# Side-chain choices for a minibinder against a SHOCT domain-containing protein

This site on a SHOCT domain-containing protein from Methanobrevibacter mixes exposed hydrophobic side chains with acidic and basic ones. A binder has to cover the nonpolar patches without burying nearby charges unpaired. The binder here is a 72-residue design with two helices.

Target sequence: MGKLSKLGFLINPNGNMPKGDIKSKNIEFDFLGLLIETKDGEENTFNGAIKLDEGSIYVEKRSRLNGKVKDSFDIDYDDINQDDIQRIADNRIQFNLADKNLLLKTLDDDMLNNFEYKLINKLTTGSFEIEEKSQLKEVILNIPEEIRKYHDLYKDGIITEEEFENKKKELLNS

Starting binder: SNETPEERRRRERREKMKKEVMRDAAMLFKMKEDVKRRYFSGEITLAEVMVEMQSLNYDLAFAELAMEELSQ

All structures and effects on binding described here come from computation rather than experiment. Each candidate is built from, and compared with, the reference, meaning the best design so far. Substitutions are always in the binder.

## 1. Positions 21, 39 and 40

The candidate changes V to Q at position 21, Y to M at position 39 and F to L at position 40, all in helix 1. V21 lies against target R64, while both rings touch target I158. It scores far below the reference, and no reliable binding pose emerges. Poorer nonpolar packing is plausible, but no single substitution can be blamed.

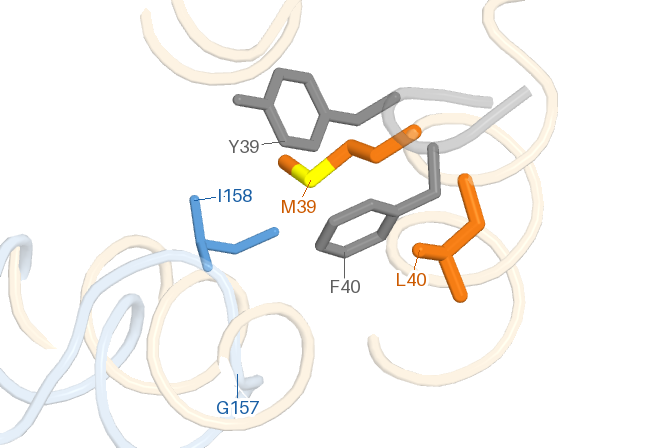
Y to M at position 39 and F to L at position 40, overlaid on the reference pose near target G157 and I158, with old side chains gray, new ones orange and target residues blue. Dashes in these pictures mark polar contacts in a single prediction; the text goes by what most predictions agree on, which may be fewer bonds.

## 2. Position 28

L to Y at position 28 replaces a helix 1 residue that meets L65 in a target loop. Predicted affinity is much lower, and the binder's placement becomes uncertain. Tyrosine may be too bulky or too polar for this aliphatic contact.

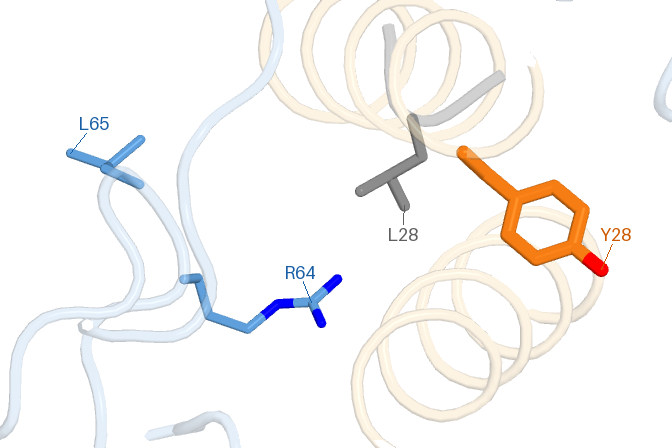
L to Y at position 28, beside target R64 and L65.

## 3. Positions 21, 47 and 50

V to E at position 21 accompanies two helix 2 substitutions, A to V at position 47 and M to W at position 50. V21 touches target R64, A47 has no consistent partner, and M50 rests on target K149, Y150 and L153. The predicted effect is strongly negative. No dependable structure results; rigid tryptophan might not fit where methionine does, though it is not tested alone.

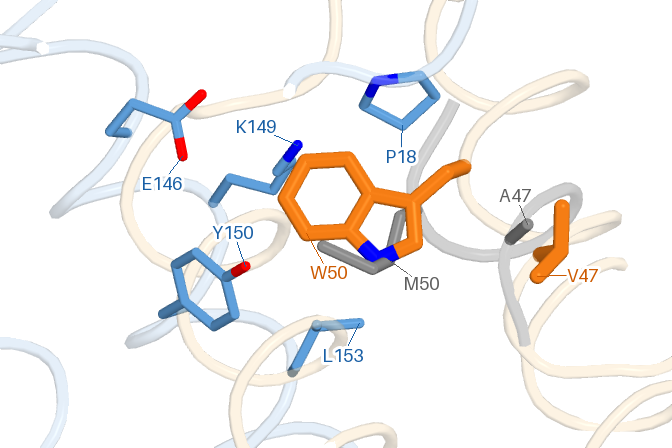
M to W at position 50 and A to V at position 47, overlaid on the reference pose near target K149, Y150 and L153.

## 4. Position 58

Y to S at position 58 shortens a helix 2 side chain that contacts target I22. The candidate comes out far behind in the prediction, without a settled pose. Serine keeps a hydroxyl but probably cannot replace the ring's reach and packing surface.

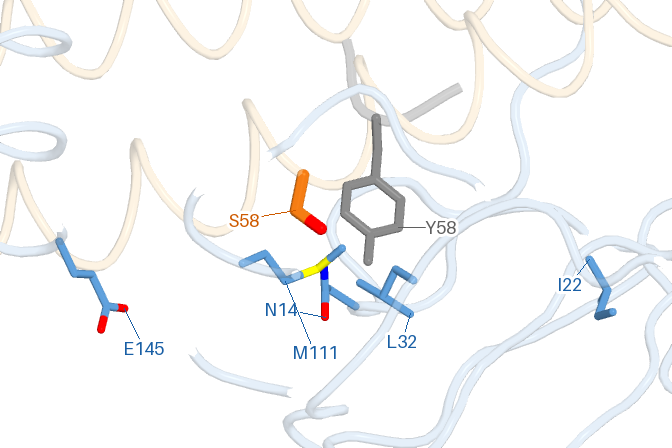
Y to S at position 58, with target N14, I22 and L32.

## 5. Position 32

K to Y at position 32 replaces the helix 1 lysine that forms a salt bridge with target D156. Predicted affinity is far lower. The complex cannot be modelled with confidence, but losing the charge pair is a likely cause.

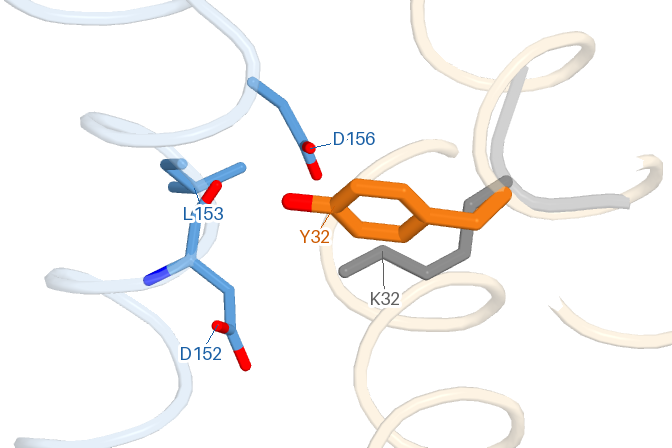
K to Y at position 32, overlaid on the reference pose near target D152, L153 and D156.

## 6. Positions 54, 59 and 72

This candidate combines Q to E at position 54, D to L at position 59 and Q to E at position 72. In helix 2, Q54 touches target K149 and D59 hydrogen-bonds to target N47; terminal Q72 grazes target R92 and K105. It scores above the reference and replaces it.

E54 adds a salt bridge to its contact with target K149, L59 lies against target N66, and E72 pairs with target R92. Binder M53 loses contact with target D156. Matching acids to the target's basic residues probably helps, although the leucine could matter as much.

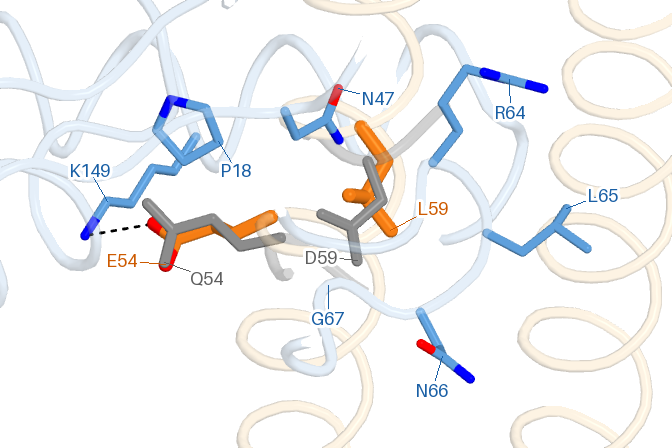
Q to E at position 54 and D to L at position 59, with target N47, N66 and K149.

## 7. Positions 24 and 65

The substitutions are D to I at position 24 and L to V at position 65. D24, in helix 1, pairs with target R64 and touches target L65. Binder L65, in helix 2, covers target L34, K105, T106 and L107. The predicted effect is large and negative, leaving no trustworthy pose. Either the missing charge or valine's shorter reach could be responsible.

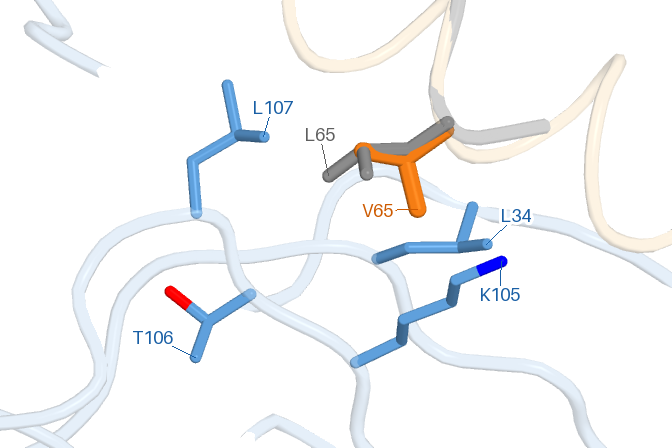
L to V at position 65, overlaid on the reference pose near target L34, K105, T106 and L107.

## 8. Position 62

F to L at position 62 replaces a helix 2 ring that contacts target M17, G33 and N47. The candidate comes out far ahead in the prediction and becomes the reference. Leucine retains target G33 and N47 and trades target M17 for L107. A smaller side chain that is still hydrophobic seems to sit more comfortably against these strands.

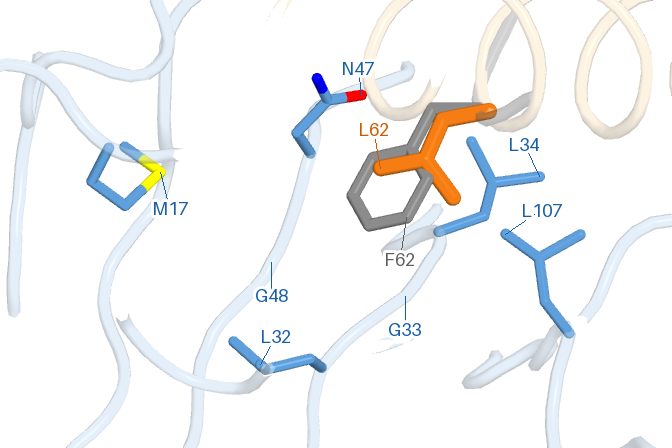
F to L at position 62, with target M17, G33, N47 and L107.

## 9. Position 58

Y to S at position 58 returns, now in a reference whose tyrosine rests on target L107. It scores far below that reference, with no convincing placement. The same result in two backgrounds suggests that the large side chain matters even when its modelled neighbors change.

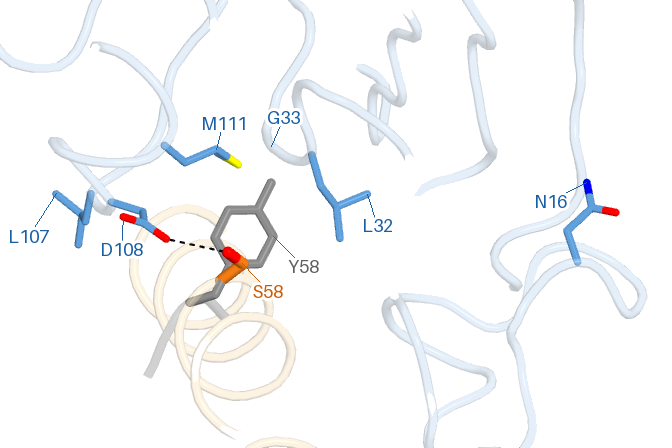
Y to S at position 58, with target L32, G33 and L107.

## 10. Position 13

R to K at position 13 alters a helix 1 residue that hydrogen-bonds to the backbone of target G41 and touches target E42. Predicted affinity is essentially unchanged, and the reference stays. Lysine keeps the hydrogen bond and forms a salt bridge with target E42, so either basic residue appears adequate.

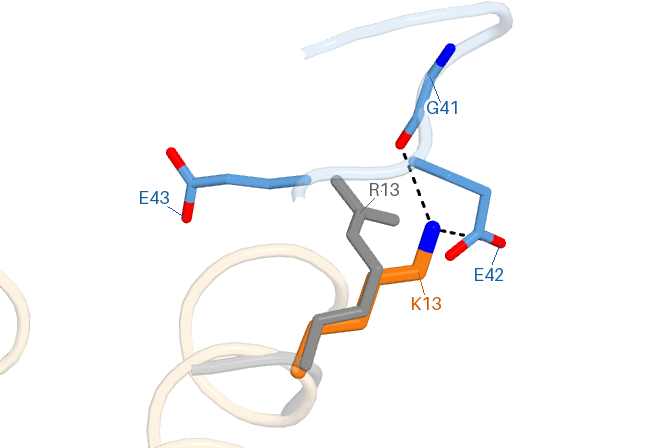
R to K at position 13, beside target G41, E42 and E43.

## 11. Position 64

E to W at position 64 enlarges a helix 2 residue that only brushes target L7. The candidate scores about level with the reference and is not retained. Tryptophan finds no steady partner, which may explain why its bulk adds nothing. Binder E54 also loses its packing against target K149.

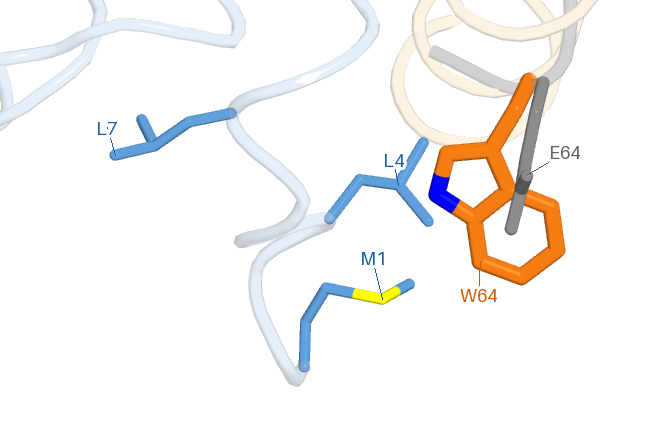
E to W at position 64, near target M1, L4 and L7.

## 12. Positions 21, 50 and 55

V to Q at position 21 comes with M to D at position 50 and S to R at position 55. V21 meets target R64, M50 meets target K149 and Y150, and S55 in helix 2 has no regular contact. Predicted affinity is much lower.

Q21 hydrogen-bonds to target R64 and R55 to the backbone of target N66, but D50 has no lasting contact. The binder shifts, separating its R14, M27 and F40 from target E43, L65 and I158, respectively. The new hydrogen bonds apparently cannot offset these losses, though the substitutions' separate roles are unresolved.

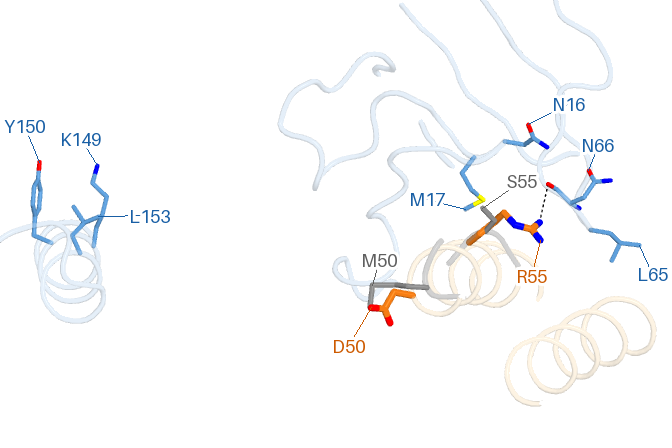
S to R at position 55 and M to D at position 50, with target N66, K149 and Y150.

## 13. Positions 58 and 65

Y to I at position 58 is paired with L to E at position 65. Both original residues touch target L107, and the leucine also meets target L34, K105 and T106. The candidate falls far behind in the prediction and has no well-defined pose. Isoleucine may be a poor stand-in for the ring, or glutamate may be costly to bury against leucines.

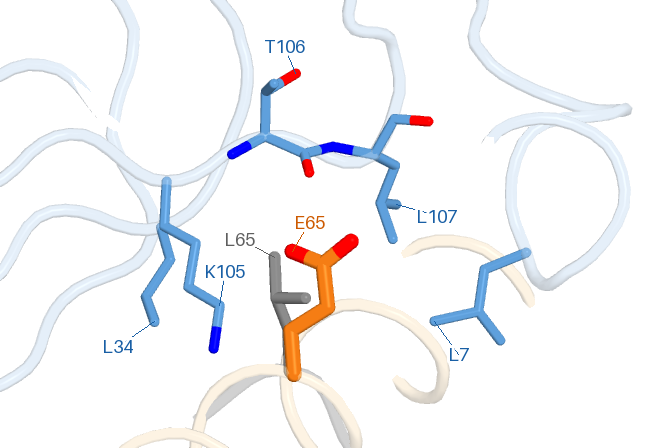
L to E at position 65, overlaid on the reference pose near target L34, K105 and L107.

## 14. Positions 55, 62 and 64

Helix 2 receives S to D at position 55, L to H at position 62 and E to K at position 64. L62 contacts target G33, N47 and L107, whereas S55 lacks a steady partner and E64 skims target L7. The predicted effect is strongly negative, and the binding geometry is uncertain. Polar histidine at a packed position is the likeliest cause, but the two charge changes may contribute.

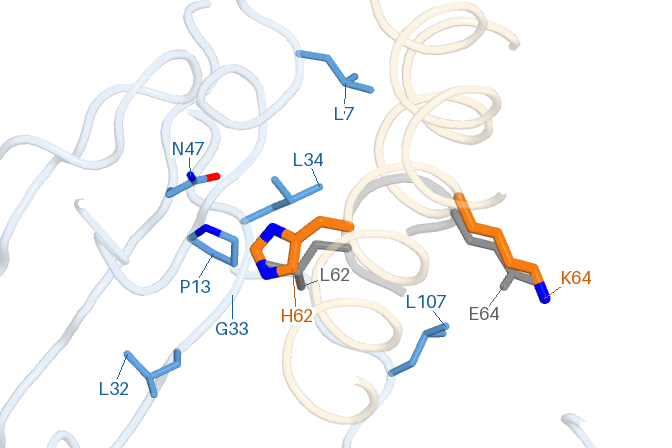
L to H at position 62 and E to K at position 64, with target L7, G33, N47 and L107.

## 15. Positions 28 and 31

Helix 1 receives L to I at position 28 and M to K at position 31. L28 lies against target L65, which M31 only just reaches. Predicted affinity is higher, and both substitutions are kept.

I28 maintains the contact with target L65, while K31 lightly touches target L65 and N66. Elsewhere, binder Y58 gains packing against target M17 and P18 and a hydrogen bond to the backbone of target G33; binder E54 loses packing against target K149. The local contacts do not explain the gain, which may reflect a subtle reseating of the binder.

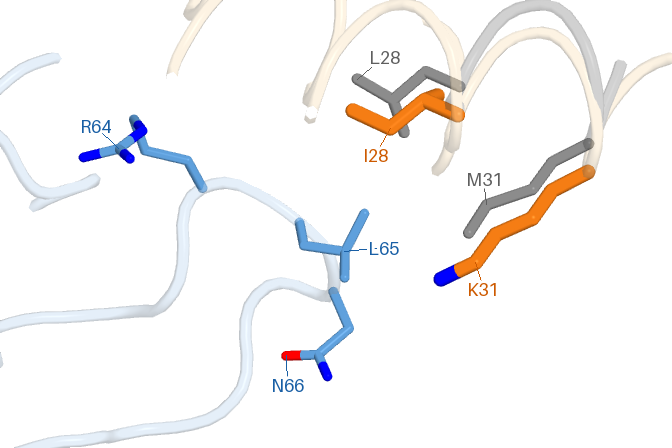
L to I at position 28 and M to K at position 31, beside target R64, L65 and N66.

## The resulting design

Candidate 15 is the best overall and scores far above the start. It carries I28, K31, E54, L59, L62 and E72, accumulated from candidates 6, 8 and 15.

Final binder: SNETPEERRRRERREKMKKEVMRDAAMIFKKKEDVKRRYFSGEITLAEVMVEMESLNYLLALAELAMEELSE

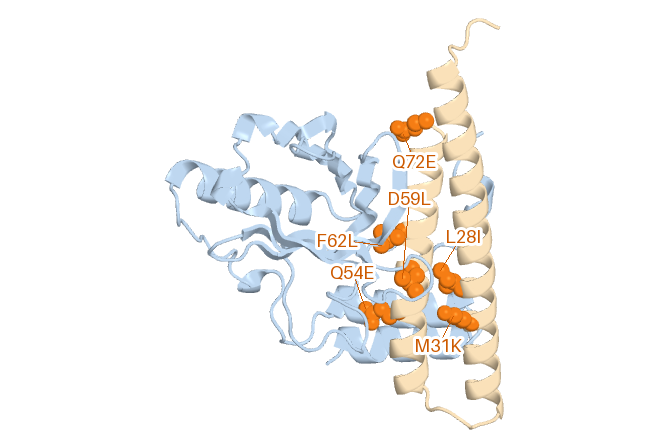
The whole final complex, with the target pale blue, the binder pale orange and side chains that differ from the start as orange spheres.

## What this target wants from a binder

On helix 2, the predictions favor tyrosine at position 58 and leucine at position 62, both supported by single substitutions. Combined substitutions suggest keeping methionine at position 50 against the target's helix and leucine at position 65 near target L107. On helix 1, they favor an aliphatic residue at position 28 against target L65 and, less certainly, valine at position 21 and aromatic rings at positions 39 and 40 over target I158.

Around this packing, the favored design matches charges: binder K32 with target D156, binder D24 with target R64, and binder E54 with target K149. Only K32 is tested alone. Position 13 accepts arginine or lysine, and tryptophan at position 64 brings no predicted benefit.

The predictions argue against tyrosine at positions 28 and 32 and against shrinking position 58. More tentatively, they disfavor polar or charged replacements at positions 50, 62 and 65, where nonpolar side chains of suitable size appear to serve best.